Interviewer: The target is a 4'-phosphopantetheinyl transferase superfamily protein from Neisseria sp.

Target sequence: MTNTTFLPLWLAGSDSAAHYQPQALDEGDRQRLNKHPALAQRADWQVSRFLKQQAAAPVLSLSHSRGAALLAAGSGLGAVGVDIEYLKPRDFAALAQWCCSPQERQWLAQGGWQAEPYYRLWCLKEALIKAAGLAFPADLPQVGLRWRADGSVYLYAAEQEWQGVSARCGDWVLAAVWQSATPFTPQWHCAGEFPQPDGLVFFPATAEGFNRFSDRHSG

Starting minibinder: SFKEKVIAIIKKADDDDDITDAIFELMELLYKEMKESGDSKSKKEIKNAETMLKKIMKDYQQSSN

Backbone model:
């Protein structure tokens, strides 16, 4: 008998903004809206509040990018962080000088400075910083991927190893990270037409598992 | 100019339309200028912009919930 602990992860895109129900806002969100009425017109507000209403559980971590939102929600799950980002062409070598350890930069360079590996790494770092309560941006190079001698890869933040997952959803990438005595199994809830997660990489990762995604050239 | 580009990126970040994009644009600009600049006035302007980048990124972290 294995006990499975699920991590509920909710995803929606801008098509879900039409399902926004201001009458269903919780008390804190109503007060925010009364104080800042222009929020009601913003897609990120509409989509994220729709997700909060669908999940109907305490918010652990929330992120949004380009009309998409990612929410982790639940009770008794400890520290959890999530991040979602829209993929764009960038000068990834320049960005990595700010954000990455020397080993992470070497890895990105060996892969040819591709967008998907960079954005997946950024999401993991942001998720870790949120989950561990670390300072942003001062902690960015210290947080993220670390390699063992056998080529396996683990997540590091705040003097601890973390577990997590990275995935691609259409033009977005995402990460969720957590710390638990037992591994979590993500439970995906994709609203509307938002794409299902693809290309999942779990951490800690074997060298083979990690290489499957580091060898992808999404361009 | 370098200063005008920094101001434009910061204004974009203040508008909250493209926070991650603005952060990355500033990082790209600062990295280029740090590699190419040699005079003391440019180094001071770069240091000031770096301080503003850290402030924007801190505010982003606080607002992402």
């Amino acid at each position: 008998m294995t006990n499975t602990t699920f991590l509920p992860l909710w995803l929606a895109g801008s098509d879900s903004a039409a399902h926004y129900q201001p009458q269903a806002l919780d008390e804190g969100d109503r007060q925010r809206l009364n104080k800042h009425p222009a929020l009601a017109q913003r897609a990120d507000w509409q989509v994220s509040r729709f997700l909060k209403q669908q999940a109907a559980a305490p918010v652990l971590s929330l992120s949004h990018s380009r009309g998409a939102a990612l929410l982790a929600a639940g009770s008794g799950l400890g520290a959890v962080g999530v991040d979602i980002e829209y993929l764009k062409p960038r000068d990834f070598a320049a960005l990595a000088q700010w954000c990455c350890s020397p080993q992470e930069r070497q890895w990105l360079a060996q892969g040819g400075w591709q967008a998907e590996p960079y954005y997946r790494l950024w999401c993991l770092k942001e998720a870790l910083i949120k989950a561990a309560g670390l300072a942003f941006p001062a902690d960015l190079p210290q947080v993220g991927l670390r390699w063992r001698a056998d080529g396996s890869v683990y997540l590091y933040a705040a003097e601890q190893e973390w577990q997590g997952v990275s995935a691609r959803c259409g033009d977005w990438v995402l990460a969720a990270v957590w710390q638990s005595a037992t591994p979590f199994t993500p439970q995906w809830h994709c609203a509307g037409e938002f794409p299902q997660p693809d290309g999942l990489v779990f951490f800690p990762a074997t060298a083979e598992g990690f290489n499957r995604f580091s060898d992808r050239h999404s361009g | 100019s370098f200063k005008e580009k920094v101001i434009a990126i910061i204004k974009k970040a203040d508008d909250d339309d493209d926070i991650t994009d603005a952060i990355f644009e500033l990082m790209e600009l600062l990295y280029k200028e740090m590699k190419e600049s040699g005079d003391s006035k440019s180094k001071k302007e770069i240091k000031n912009a770096e301080t503003m980048l850290k402030k924007i990124m801190k505010d982003y972290q606080q607002s992402s919930n």

Every structure and outcome here comes from computation, not measurement.

The first design puts arginine in place of Thr20 and phenylalanine in place of Gln61. What happens?

Designer: Binder Thr20 hydrogen-bonds to target Glu85, while Gln61 bonds to the target's Leu134 backbone and rests against its Phe136. The pair is computed to be favorable, making this design the incumbent. Arg20 forms a salt bridge with target Glu85 and bonds to the His64 backbone, and Phe61 lies against target Ile129, Lys130 and Phe136. Charge pairing and nonpolar packing may both help, but neither is isolated.

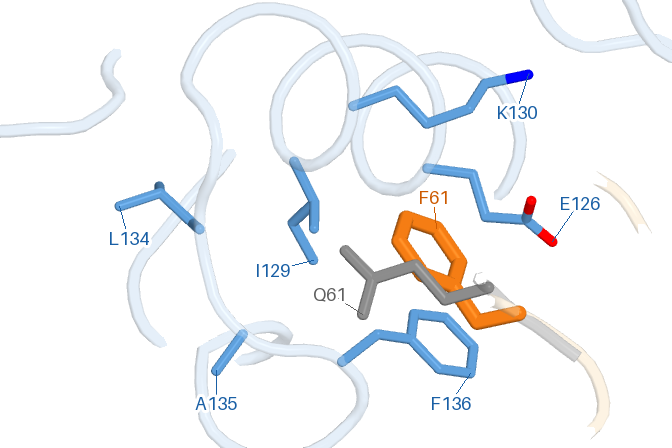
Phenylalanine (orange) in place of binder Gln61 (gray), with target residues including Ile129, Lys130 and Phe136 in blue. Here and below, any dashes link polar atoms that lie close in one sampled model; the discussion ignores those that don't recur across predictions.

Interviewer: What about tyrosine in place of Phe24, with leucine in place of Phe61?

Designer: Phe24 sits among target Arg90, Leu95 and Trp122, and Phe61 covers the patch just described. This is a far poorer predicted binder. Tyr24 keeps those neighbors, adds target Tyr119 and hydrogen-bonds to Trp122, but Leu61 only grazes target Glu126 and Ile129. Lost packing at 61 could be responsible, as could a poorly accommodated hydroxyl at 24.

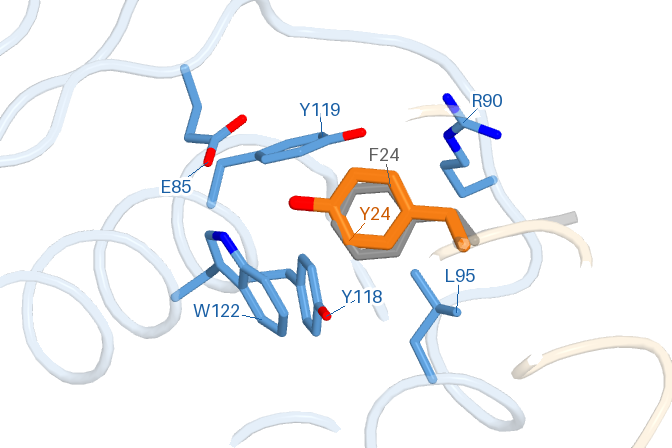
Tyrosine in place of binder Phe24, with target Arg90, Leu95, Tyr119 and Trp122.

Interviewer: Binder Leu30 leans on target Trp98. How does valine in its place fare?

Designer: It gives a better predicted binder and joins Arg20 and Phe61 in the incumbent. Val30 meets the same tryptophan, so the contacts don't explain the gain. Perhaps a smaller nonpolar group fits more comfortably.

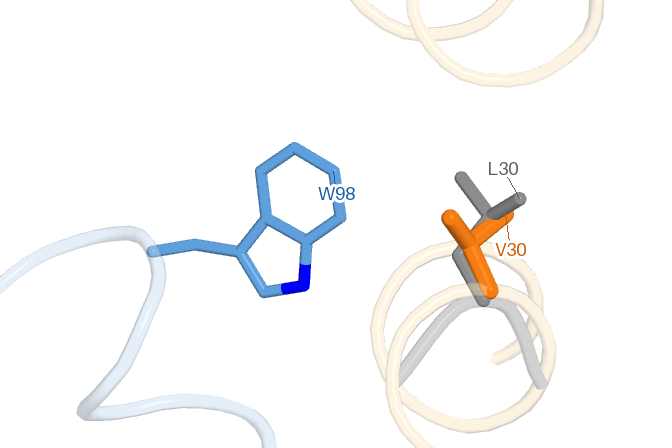
Valine in place of binder Leu30, beside target Trp98.

Interviewer: And asparagine in place of Asp21, with glutamine in place of Asn65?

Designer: Asp21 forms salt bridges with target Arg66, Lys88 and Arg90, while Asn65, at the binder's end, hardly reaches target Arg32 and Leu62. The combination is computed to be strongly unfavorable. Asn21 manages only hydrogen bonds to target Lys88 and Arg90, and Gln65 settles against target Lys130. I suspect the lost charge.

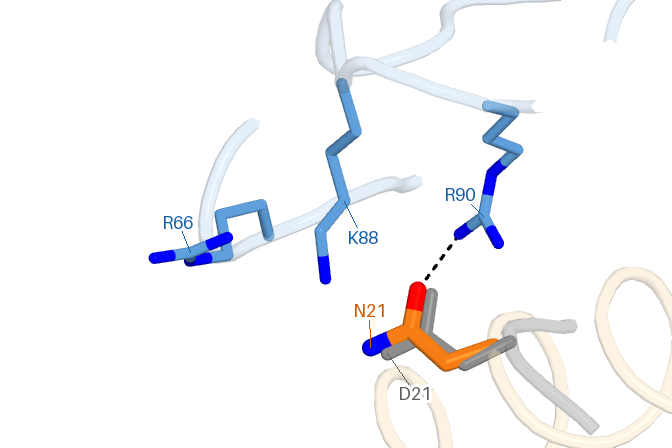
Asparagine in place of binder Asp21, with target Arg66, Lys88 and Arg90.

Interviewer: What does asparagine in place of Asp21 do alone, at that same basic cluster?

Designer: It also makes a much poorer predicted binder than the incumbent. Asn21 still hydrogen-bonds to target Lys88 and Arg90, but a neutral amide apparently cannot replace a carboxylate amid so much positive charge.

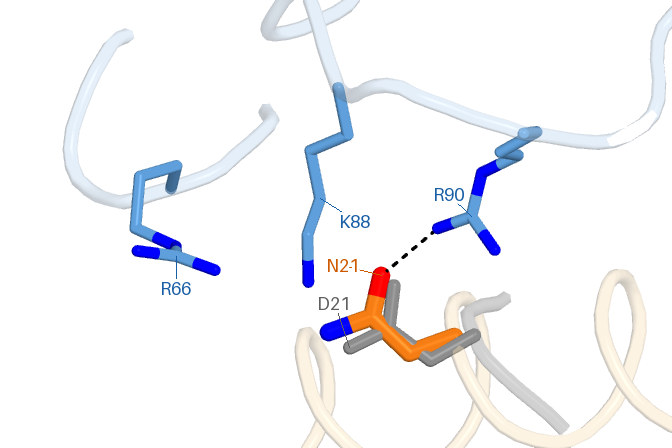
Target Arg66, Lys88 and Arg90 around asparagine in place of binder Asp21.

Interviewer: Take isoleucine in place of Glu28 and threonine in place of Glu50.

Designer: Glu28 touches target Asp91 and bonds to its backbone, and Glu50 lies against target Trp98. Predicted binding is about the same, so neither mutation is kept. Ile28 loses the hydrogen bond but contacts target Asp91, Ala94 and Leu95, Thr50 stays on Trp98, and binder Lys32 gains a salt bridge to Asp91. Gains and losses may cancel.

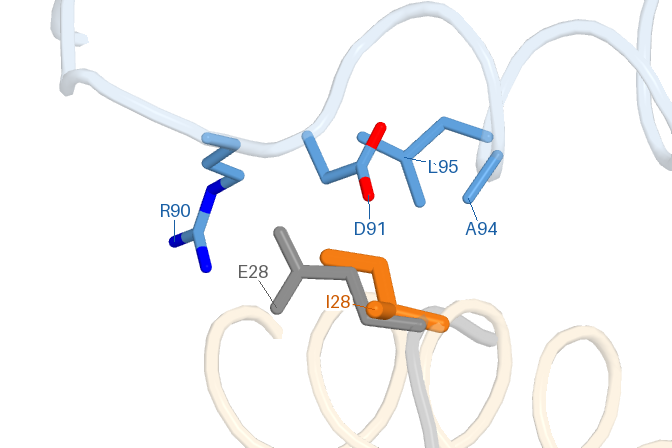
Isoleucine in place of binder Glu28, with target Asp91, Ala94 and Leu95.

Interviewer: How about glutamine in place of Asn65 by itself?

Designer: Asn65 only skims target Arg32 and Leu62. The prediction is essentially unchanged, and the incumbent stays. Gln65 merely brushes target Lys130, suggesting that this terminal residue contributes little.

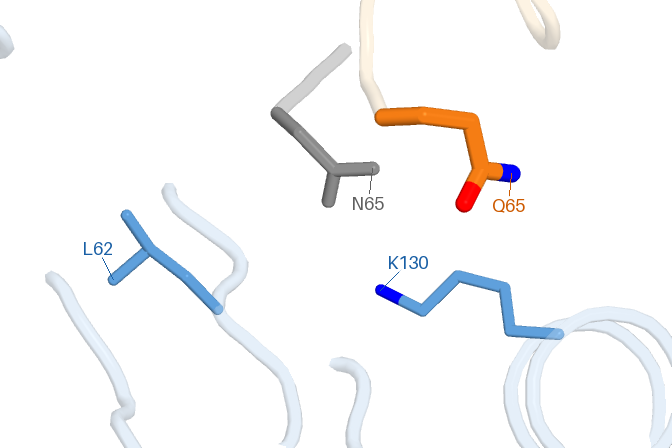
Glutamine in place of binder Asn65, with target Leu62 and Lys130.

Interviewer: On the binder's third helix, Phe61 meets target Ile129, Lys130 and Phe136. What if histidine takes its place?

Designer: That is computed to be unfavorable. His61 hydrogen-bonds to target Glu126 and retains Lys130 and Phe136, but loses Ile129. The patch seems to prefer a large nonpolar ring, which also fits the glutamine and leucine designs.

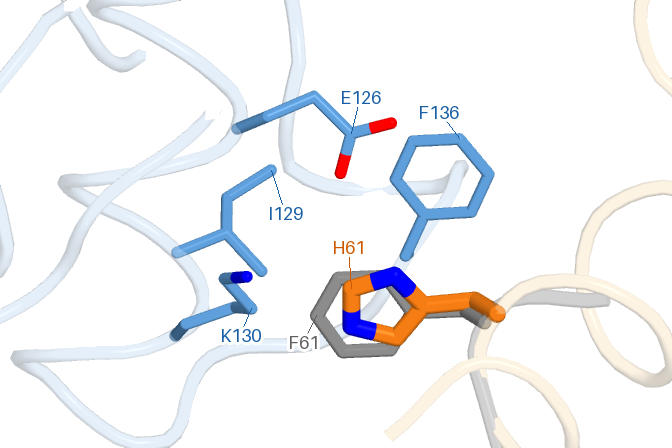
Histidine in place of binder Phe61, with target Glu126, Ile129, Lys130 and Phe136.

Interviewer: What comes of glutamate in place of Asp15 and lysine in place of Arg20?

Designer: Asp15, in a binder loop, lightly touches target Arg42, and Arg20 holds target Glu85 and the His64 backbone. The result is a poorer predicted binder. Glu15 finds no steady partner, while Lys20 keeps the salt bridge and bonds to the backbones of target His64 and Ile84. Binder Met27 loses target Cys99 and Met34 loses Trp98, but other contacts appear, leaving the cause unclear.

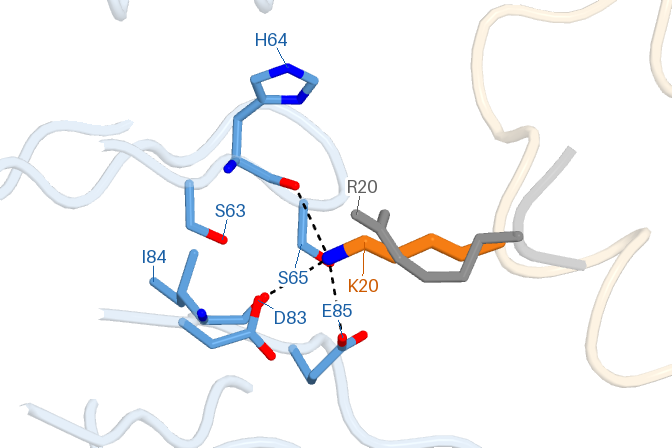
Lysine in place of binder Arg20, with target His64, Ile84 and Glu85.

Interviewer: And just lysine in place of Arg20, the partner of target Glu85 and His64?

Designer: It is computed to be about neutral, so arginine stays. Lys20 loses the backbone bond but still pairs with target Glu85, suggesting that charge matters most. The previous loss therefore probably involves Glu15, alone or in combination.

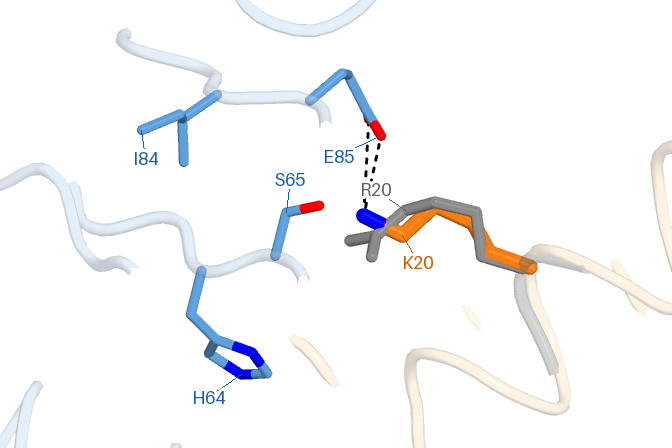
Target His64, Ser65, Ile84 and Glu85 around lysine in place of binder Arg20.

Interviewer: Binder Lys58 has only glancing contact with target Phe136 and Pro137. What does histidine in its place do?

Designer: Predicted binding holds level, and the mutation is not kept. His58 is just as loosely associated with those residues, so its ring probably adds no useful packing.

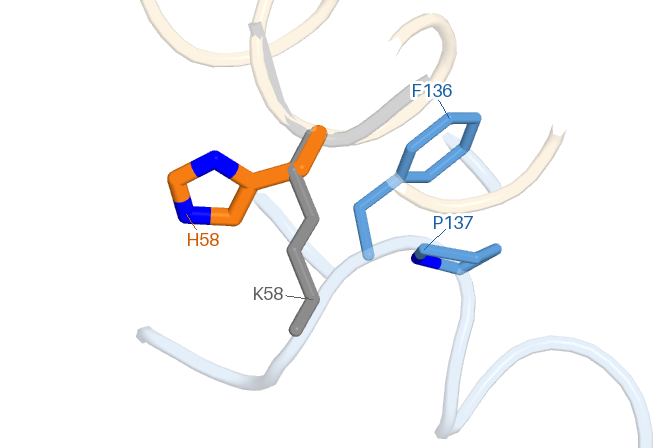
Histidine in place of binder Lys58, near target Phe136 and Pro137.

Interviewer: And glutamate in place of Lys58, reversing the charge beside those same residues?

Designer: There is no appreciable computed change, and lysine remains. Glu58 also scarcely reaches them, so charge seems unimportant here.

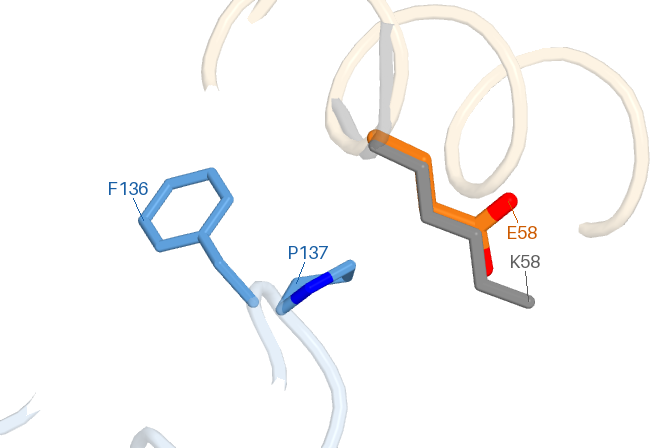
Glutamate in place of binder Lys58, near target Phe136 and Pro137.

Interviewer: What about serine in place of Val30, which rests on target Trp98?

Designer: A far poorer predicted binder results. Ser30 hardly engages the ring, and binder Met34 loses its contact with it too. Although valine improves on leucine, serine is probably too small and polar to cover that aromatic surface.

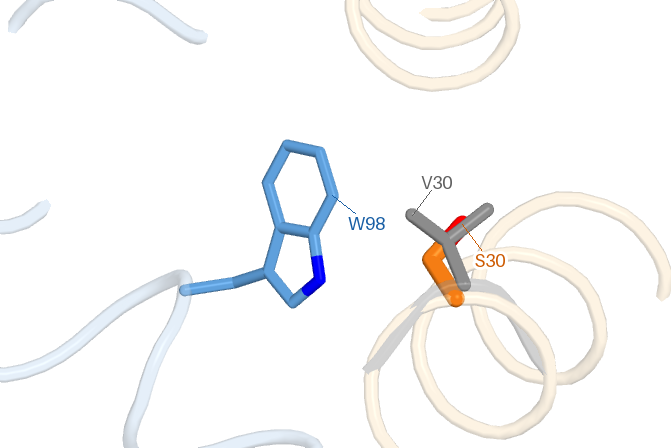
Serine in place of binder Val30, beside target Trp98.

Interviewer: Binder Phe24 nestles against target Arg90, Leu95 and Trp122. How does glutamine do in its place?

Designer: The mutation is computed to be highly unfavorable. Gln24 keeps target Arg90 and Leu95 but loses Trp122, and binder Arg20 and Met34 also lose packing. A flexible polar chain likely fills this largely hydrophobic site badly.

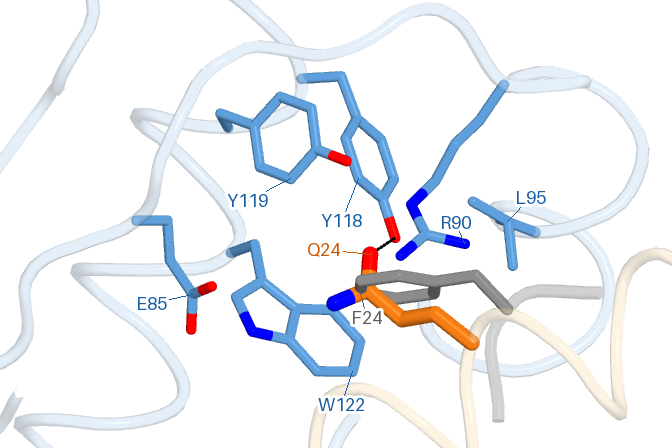
Glutamine in place of binder Phe24, with target Arg90, Leu95 and Trp122.

Interviewer: And glutamine in place of Arg20, with glutamate in place of Asp21?

Designer: Arg20 pairs with target Glu85, and Asp21 with target Arg66, Lys88 and Arg90. Together the mutations give a poorer predicted binder. Glu21 preserves its salt bridges, whereas Gln20 offers Glu85 only a hydrogen bond. The missing positive charge is a plausible cause, though the longer acid may contribute.

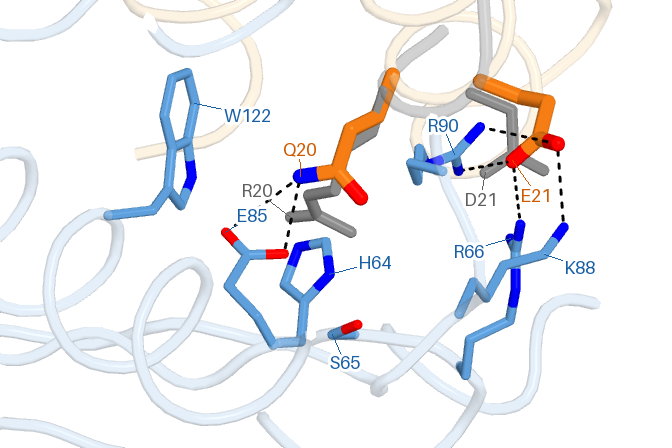
Glutamine in place of binder Arg20 and glutamate in place of Asp21, with target Arg66, Glu85, Lys88 and Arg90.

Interviewer: Which design is best overall?

Designer: The incumbent, with arginine in place of Thr20, valine in place of Leu30 and phenylalanine in place of Gln61. It is a far better predicted binder than the start, with a confidently modelled interface.

Its sequence: SFKEKVIAIIKKADDDDDIRDAIFELMELVYKEMKESGDSKSKKEIKNAETMLKKIMKDYFQSSN

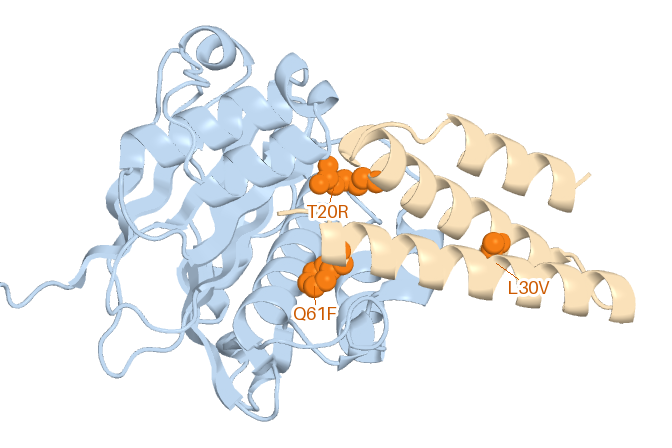
The final complex, with the target pale blue, the binder pale orange and the side chains that differ from the start as orange spheres.

Interviewer: So what does this target want from a binder?

Designer: On the binder's second helix, the predictions favor arginine or lysine at 20 for target Glu85, and aspartate at 21 for target Arg66, Lys88 and Arg90. They favor phenylalanine at 24 against target Leu95 and Trp122, and a compact nonpolar valine at 30, which joins binder Met27 and Met34 around target Trp98. On the third helix, they favor phenylalanine at 61 against target Ile129, Lys130 and Phe136.

Binder positions 58 and 65 appear tolerant, as do 28 and 50 when changed together. The predictions argue against neutralizing 21, and probably 20, and against polar side chains at 24, 30 or 61, even ones that add a hydrogen bond.